Nanobody swaps against a FeeM-domain protein

The target was an N-acyl amino acid synthase FeeM catalytic core domain-containing protein from Lentisphaerota.

Target sequence: MDFNYMYRFIQTQDISHAGCAYRLRYHVYCDEKKWLDAGGYPEGEEMDAYDGHSVIFLALDPEGNAVGTIRLIVKDDMISLPIGLNFNTGKQHFDNACEISRMAVPRNYRRGNVAIGLMRILFRHVLAHGDELEHVYISVEDRFLLALNLLGFEFIPIGPPAFCCGDVLVPSMLRAAELEPSLQRNNRRFYEWLMEDPHVMAAGKDNLLHVYTRTGDRKLAWKNGGA

Starting nanobody, numbered sequentially along the chain: QVQLQESGGGLVQPGGSLRLSCAASGDISSFPILGWYRQSPGKQRELVATINRGGATEHVYSVKGRFTISRENAKNAWYLQMNSLKPEDTGVYYCHALWKGRQSSWGQGTQVTVSS

Modelled complex:
Amino acid sequence: MDFNYMYRFIQTQDISHAGCAYRLRYHVYCDEKKWLDAGGYPEGEEMDAYDGHSVIFLALDPEGNAVGTIRLIVKDDMISLPIGLNFNTGKQHFDNACEISRMAVPRNYRRGNVAIGLMRILFRHVLAHGDELEHVYISVEDRFLLALNLLGFEFIPIGPPAFCCGDVLVPSMLRAAELEPSLQRNNRRFYEWLMEDPHVMAAGKDNLLHVYTRTGDRKLAWKNGGA
Amino acid sequence: QVQLQESGGGLVQPGGSLRLSCAASGDISSFPILGWYRQSPGKQRELVATINRGGATEHVYSVKGRFTISRENAKNAWYLQMNSLKPEDTGVYYCHALWKGRQSSWGQGTQVTVSS
């Protein structure tokens, strides 16, 4: 079997991988969506201060081209998380916390399985670091939150929706300790797929989001986003 | 490694102004992200403002309209103009420069105290 027919998912390891992620973010956030002003990024690379405190994942197509990225900001003593600064979250303390942000998948890959593969490698990272990552935060539009909950995640809103990053987003939280139990309870088939090798995915015909949510809703799709 | 040094901190009355400066030991024109952070008493360090190579700025909500970040590549420096200061702005302010490979430099910090 030719290895060129498998998608790959990696954590960025060097400046070349990081550059691919920043160019993908520029393409989606500045060129396509215009959520950010392209004039602020003259090298065609979108990067912010949180990237210095983050784990970044990259999706590669069978030819080795970068076709998607997602970011996990890991709270440390040096930063506050964007969700706590951009939303009224009440009494959240953000201890041992991380925040999902900056999903960027180009339009021609968006209806496939790149996004769900990025979510898999990200959540497998959370599981591998459960001692350190107790709370997982996300701010997403409500259809994306619905998609996550239909997959079996138990993200719970933690404050009122607010306009952020080009849309009205719902600040939400998941307890890392509940990640495996909630998936096993709510969607065991998806959980079993999530626990397969997160670094490879055969190029396939099925839309896995639709398969694992068991929905005929053709409007249910992954959305780029997050602060 | 570029070394960073803050200046301009001090004691000021509520409603007053201060201008913080960050001086770099080398060329800053290629740095993707330059920023200011602060650490208030009893709290964790937080981002205050950033400016990128293209001059686009971001400020956190609590300082919007009062603080302005700027950069001066010719002097290898960037600044935080702080107006309408409040007691809750009290803290140690750090300048920060972030490279594309996720390497970064921090200054040593400068104390800002807003007290009547």

All structures and outcomes here were predicted by a model, and none was measured in an experiment.

Variant 1. The first swap was Ile33 to Lys in the binder's CDR1, where isoleucine lay against target Met47, Asp48 and Ala49. The variant was predicted to bind less strongly than the starting design, which remained the baseline. It could not be placed reliably on the target. A charged amine probably suited this close, partly nonpolar contact poorly.

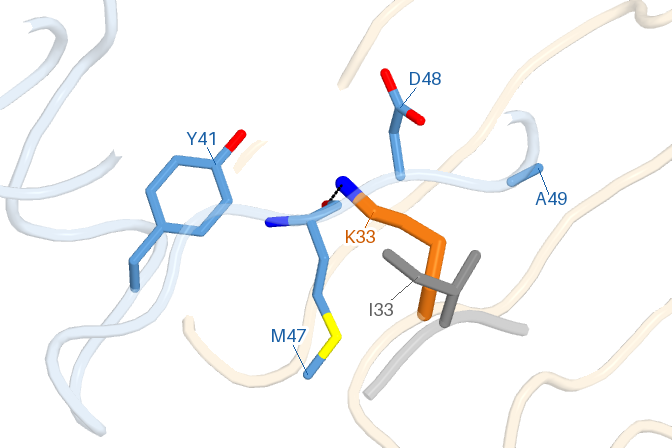
Ile33 to Lys, with the old side chain in gray, the new one in orange, and target Tyr41, Met47, Asp48 and Ala49 in blue. Here and below, any dashes link polar atoms that lie close in one sampled model; the text counts only contacts that most of the models share.

Variant 2. Arg53 to Leu replaced a CDR2 residue that formed a salt bridge with target Glu43. With this swap, the modelled binder held the target about as firmly, and the baseline kept arginine. Leucine touched target Pro42 and Glu43, while a backbone hydrogen bond between binder Arg45 and target Ser80 disappeared. The salt bridge appeared dispensable, perhaps because nonpolar contact compensated.

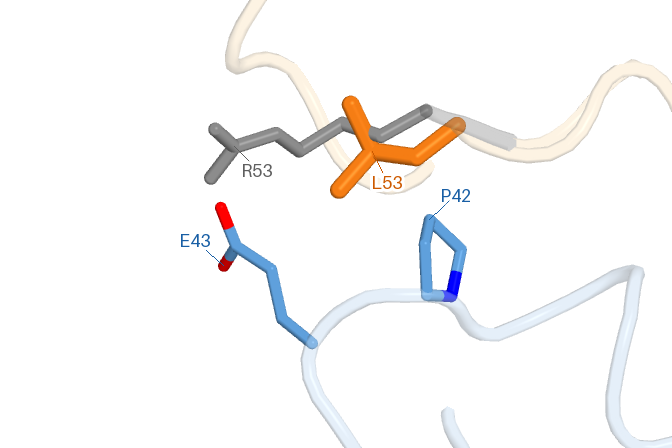
Arg53 to Leu beside target Pro42 and Glu43.

Variant 3. Asn52 to Ser shortened a CDR2 side chain that hydrogen-bonded to the backbone of target Gly40. Our calculations indicated that the swap strongly favored complex formation, and it entered the baseline. Serine kept that bond, and binder Gly54 gained a backbone-to-backbone hydrogen bond with Gly40. Elsewhere, binder Arg102 reached target Asp51, binder Lys100 came near the like charge of target Arg23, and the Arg53 salt bridge and Arg45 backbone bond were lost. The smaller side chain plausibly let CDR2 settle closer to the target loop.

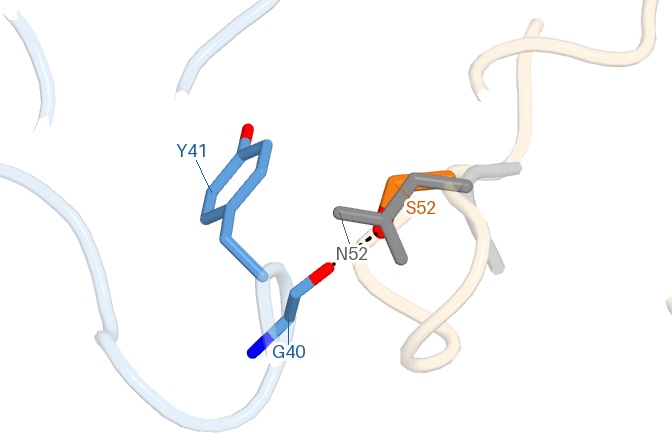
Asn52 to Ser beside target Gly40 and Tyr41.

Variant 4. Gly54 to Gln added a side chain to the CDR2 residue whose backbone now bonded to target Gly40. In the model, this swap seemed highly unfavorable to binding when placed in the baseline. No dependable bound arrangement emerged. Glutamine may have crowded the target loop or resisted a backbone shape that glycine adopts easily.

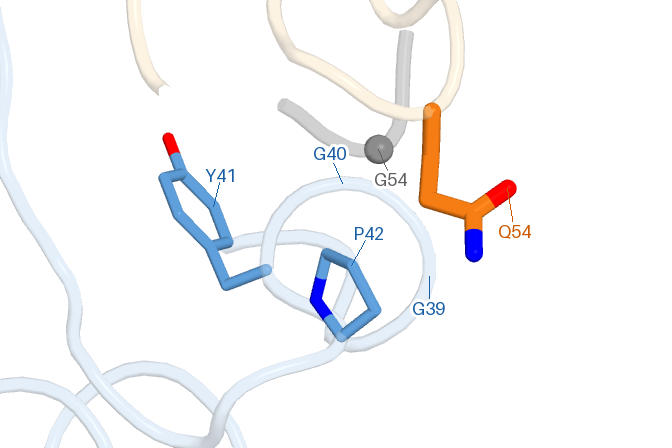
Gly54 to Gln beside target Gly39, Gly40, Tyr41 and Pro42.

Variant 5. Pro32 to Leu altered a CDR1 residue resting on target Met47. The predicted interface after the swap was plausibly much less stable than the baseline's. The binder's position was uncertain, so new contacts could not be read. Proline's rigid ring may have held CDR1 in shape, which leucine's hydrophobicity could not replace.

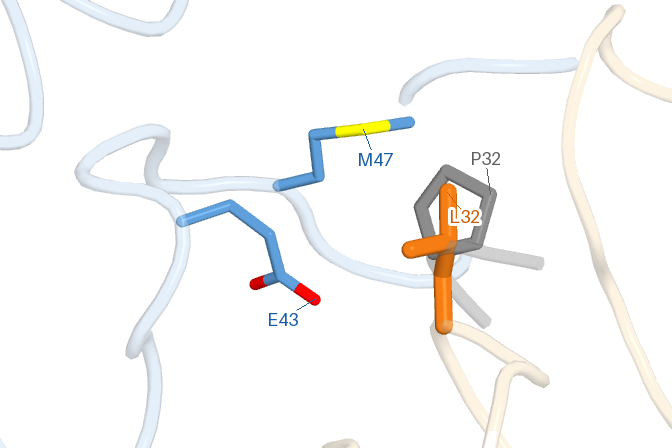
Pro32 to Leu beside target Glu43 and Met47.

Variant 6. Lys100 to Arg changed a CDR3 residue that touched target Ile15 and Tyr22 and formed a salt bridge with Glu45, close to Arg23. The variant was predicted to bind more strongly than the baseline and replaced it. Arginine kept the salt bridge and stayed near Arg23, but gave up the Ile15 and Tyr22 contacts. Binder Arg45 regained its bond to target Ser80, binder Glu46 met target Leu85, and binder Arg102 met Tyr22, while binder Leu98 left target Gly52. The broad guanidinium group may have paired better with Glu45, although the distant changes could also have contributed.

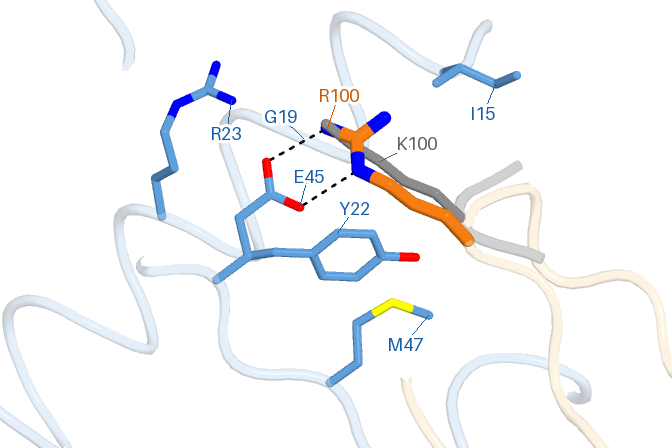
Lys100 to Arg among target Ile15, Tyr22, Arg23 and Glu45.

Variant 7. Ser52 to Lys replaced the serine that bonded to target Gly40 and by now also touched Tyr41. With this swap, the modelled binder held the target far less firmly than the baseline did. It found no well-defined placement. A long, charged side chain probably did not fit so near the target backbone.

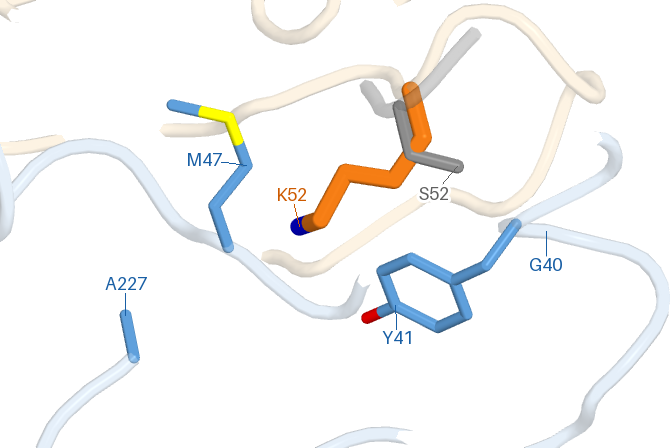
Ser52 to Lys with target Gly40, Tyr41, Met47 and Ala227.

Variant 8. Leu98 to Phe and Gly101 to Ser were made together in CDR3. Leucine had rested on target Met47 and Ala49, while glycine only grazed Ile15. Our calculations indicated that the pair strongly disfavored complex formation relative to the baseline. Phenylalanine kept Met47 but traded Ala49 for Asp51 and Gly52, and serine sat against Ile15. Binder Arg100 gained contact with target Glu45, but binder Arg102 lost target Tyr22, Asp51 and Ile56. The aromatic ring may have displaced Arg102, though the effects of the two swaps could not be separated.

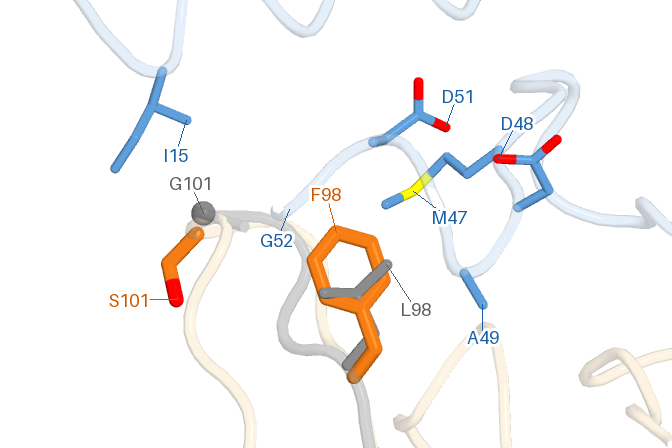
Leu98 to Phe and Gly101 to Ser with target Ile15, Met47, Ala49, Asp51 and Gly52.

Variant 9. Gly101 to Pro changed the same CDR3 glycine at the edge of target Ile15. Placed in the baseline, the swap seemed very unfavorable to predicted binding. The model gave no trustworthy complex. Proline's restricted backbone may have distorted the loop between the binder's Arg100 and Arg102.

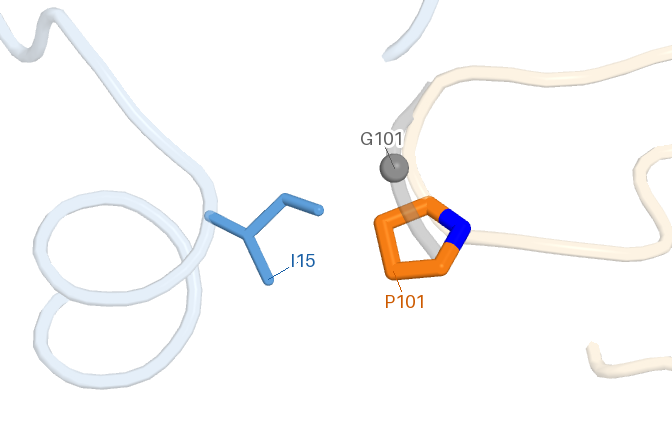
Gly101 to Pro beside target Ile15.

Variant 10. Arg102 to Lys replaced a CDR3 residue that touched target Tyr22, Asp51 and Ile56 and hydrogen-bonded to the Ser54 backbone. The computed interface was plausibly less stable afterward, so the baseline stood. Lysine kept the hydrogen bond and Asp51 and added Gly52, but lost Tyr22 and Ile56. Positive charge alone was apparently insufficient, and arginine's longer reach and flat end may have fitted this surface better.

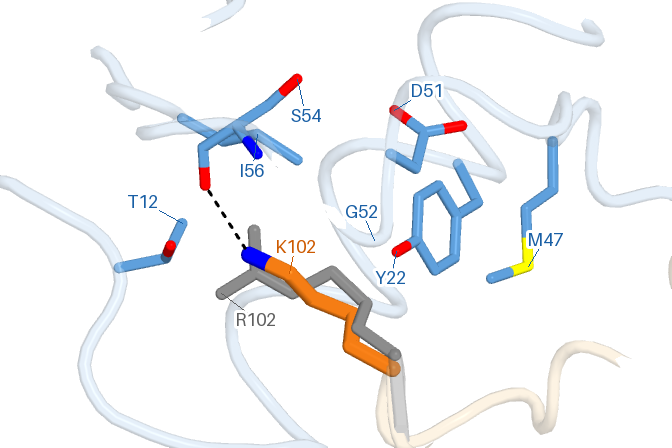
Arg102 to Lys among target Tyr22, Asp51, Gly52, Ser54 and Ile56.

Variant 11. Arg100 to Tyr exchanged the residue that paired with target Glu45 near Arg23. The variant was predicted to bind far less strongly than the baseline. Tyrosine touched target Ile15, Tyr22, Glu45 and Met47 and hydrogen-bonded to Glu45, but the contacts gained elsewhere in variant 6 disappeared. Broader local contact and removal of the like charge near Arg23 apparently did not make up for the salt bridge.

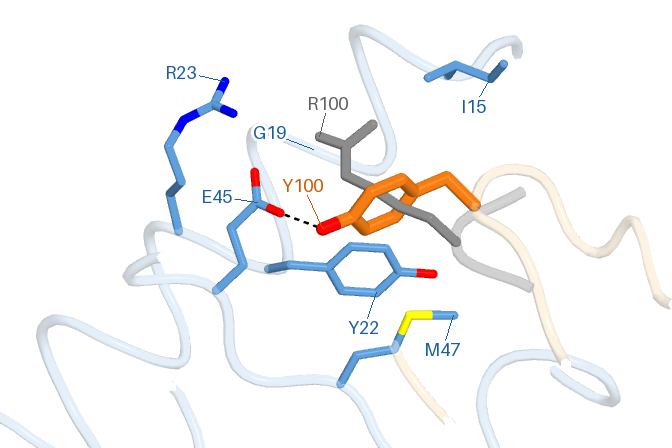
Arg100 to Tyr among target Ile15, Tyr22, Arg23, Glu45 and Met47.

Variant 12. Ser52 to Asn restored the original residue where serine contacted target Gly40 and Tyr41. With asparagine back, the binder was computed to hold the target far less firmly than the baseline. Its placement became uncertain. The result agreed with variant 3 and suggested that even a modestly larger side chain hindered CDR2's approach.

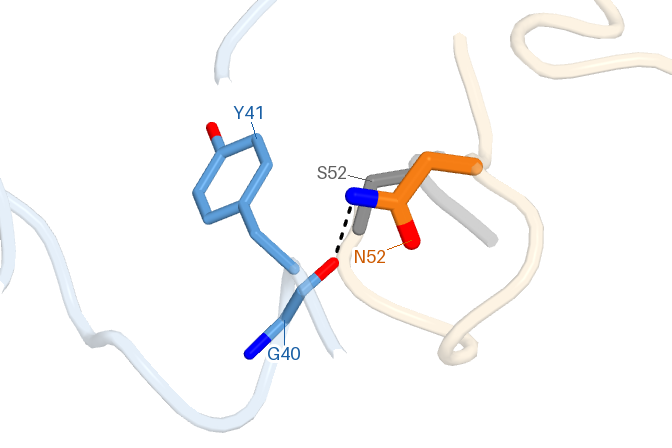
Ser52 to Asn beside target Gly40 and Tyr41.

Variant 13. Ser52 to Asp put an acid at the same contact with target Gly40 and Tyr41. Our calculations indicated that this greatly disfavored complex formation, and serine stayed. No reliable binding geometry resulted. Aspartate is larger than serine and cannot normally donate a side-chain hydrogen bond, and either difference could have mattered.

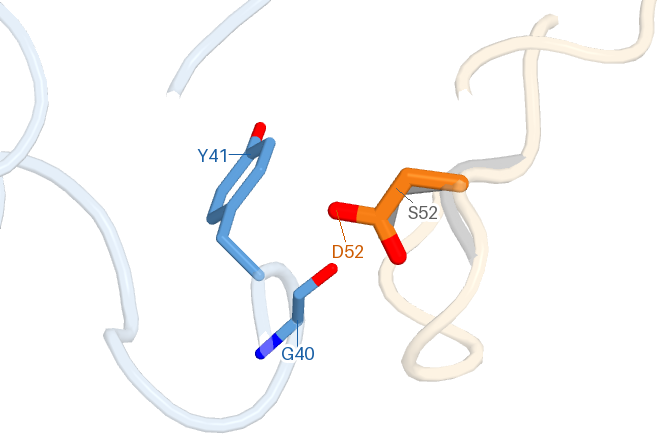
Ser52 to Asp, laid onto the earlier design's pose, beside target Gly40 and Tyr41.

Variant 14. Arg100 to Thr put a short, neutral residue in place of the partner of target Glu45. In the baseline, this swap seemed strongly unfavorable to modelled binding. The complex was too uncertain to assign contacts. Together with the tyrosine result, this suggested a need for a long, positive side chain.

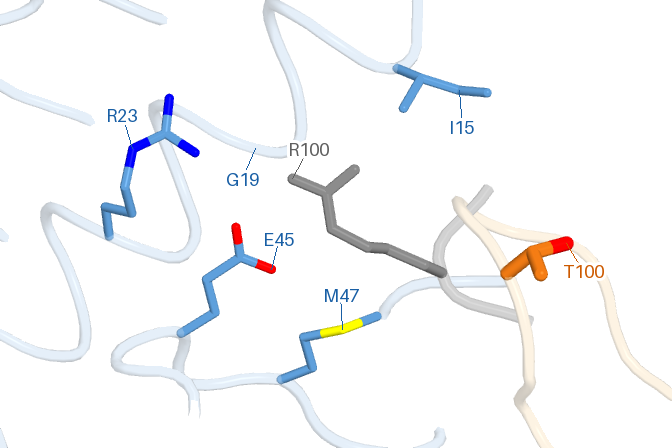
Arg100 to Thr with target Ile15, Arg23, Glu45 and Met47.

Variant 15. Ile33 to Val in CDR1 was combined with Trp99 to Thr in CDR3. Isoleucine had lain against target Met47, Asp48 and Ala49, while tryptophan only brushed Met47. The predicted interface after both swaps was plausibly more stable, and both joined the baseline. Valine kept isoleucine's partners, and threonine remained marginal. Binder Leu98 regained target Gly52, and binder Arg102 added a hydrogen bond to the target Asp51 backbone while leaving Tyr22. Binder Tyr37 lost target Ile79, and the Arg45 backbone bond broke again. Smaller residues may have let CDR3 seat better, but neither swap was tested alone.

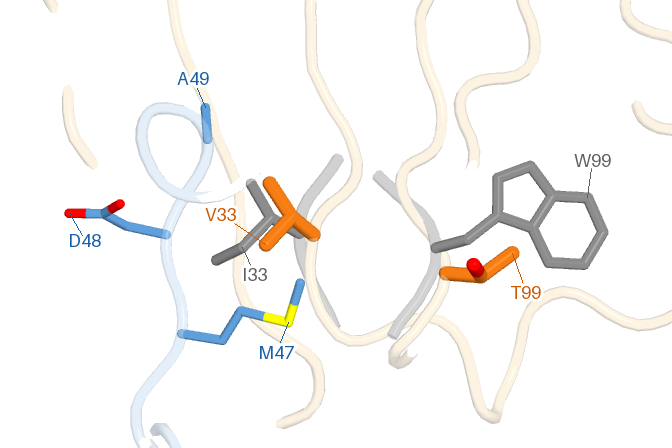
Ile33 to Val and Trp99 to Thr with target Met47, Asp48 and Ala49.

Variant 16. Thr50 to Ile and Gly54 to Ser were paired in CDR2. Threonine had minimal contact with target Ala49, and glycine's backbone bonded to target Gly40. The variant was predicted to bind far less strongly than the baseline and was dropped. It could not be positioned with confidence. Losing glycine was a plausible cause, given variant 4, but the isoleucine could also have been responsible.

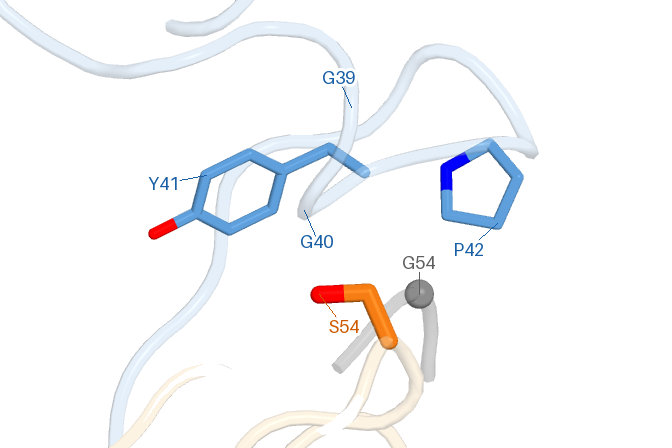
Gly54 to Ser beside target Gly39, Gly40, Tyr41 and Pro42.

The best design overall was variant 15, carrying Ile33 to Val, Asn52 to Ser, Trp99 to Thr and Lys100 to Arg. Its interface was modelled with confidence, and its predicted binding was far better than the starting nanobody's.

Final sequence: QVQLQESGGGLVQPGGSLRLSCAASGDISSFPVLGWYRQSPGKQRELVATISRGGATEHVYSVKGRFTISRENAKNAWYLQMNSLKPEDTGVYYCHALTRGRQSSWGQGTQVTVSS

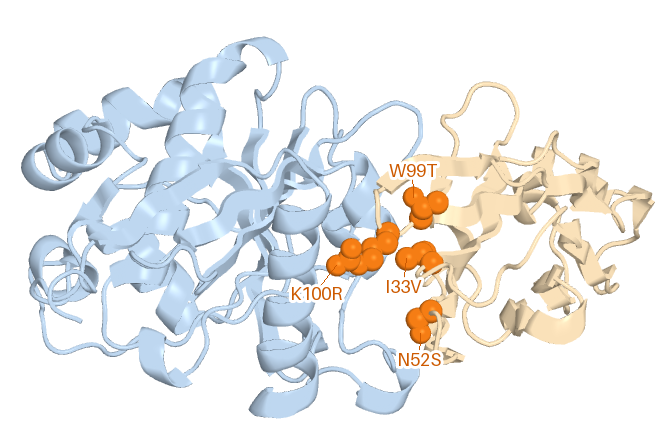
The whole final complex, with the target in pale blue, the binder in pale orange and side chains that differ from the start as orange spheres.

The predictions favored a compact CDR2, with binder Ser52 and Gly54 hydrogen-bonding to the backbone of target Gly40, while position 53 accepted arginine or leucine. Around target Met47 and Ala49, they favored modest nonpolar residues: binder Pro32, Val33 and Leu98, with valine tested only alongside Thr99. In CDR3, they preferred arginine at 100 to pair with target Glu45 and at 102 to bond to the backbone of target Asp51 and Ser54. Framework contacts with target Tyr50, Lys75, Met78 and Leu85 completed the interface but were not probed. The changes to avoid, by these predictions, were larger residues at binder positions 52 and 54, leucine at 32, lysine at 33 or 102, a neutral residue at 100, proline at 101, and Phe98 combined with Ser101.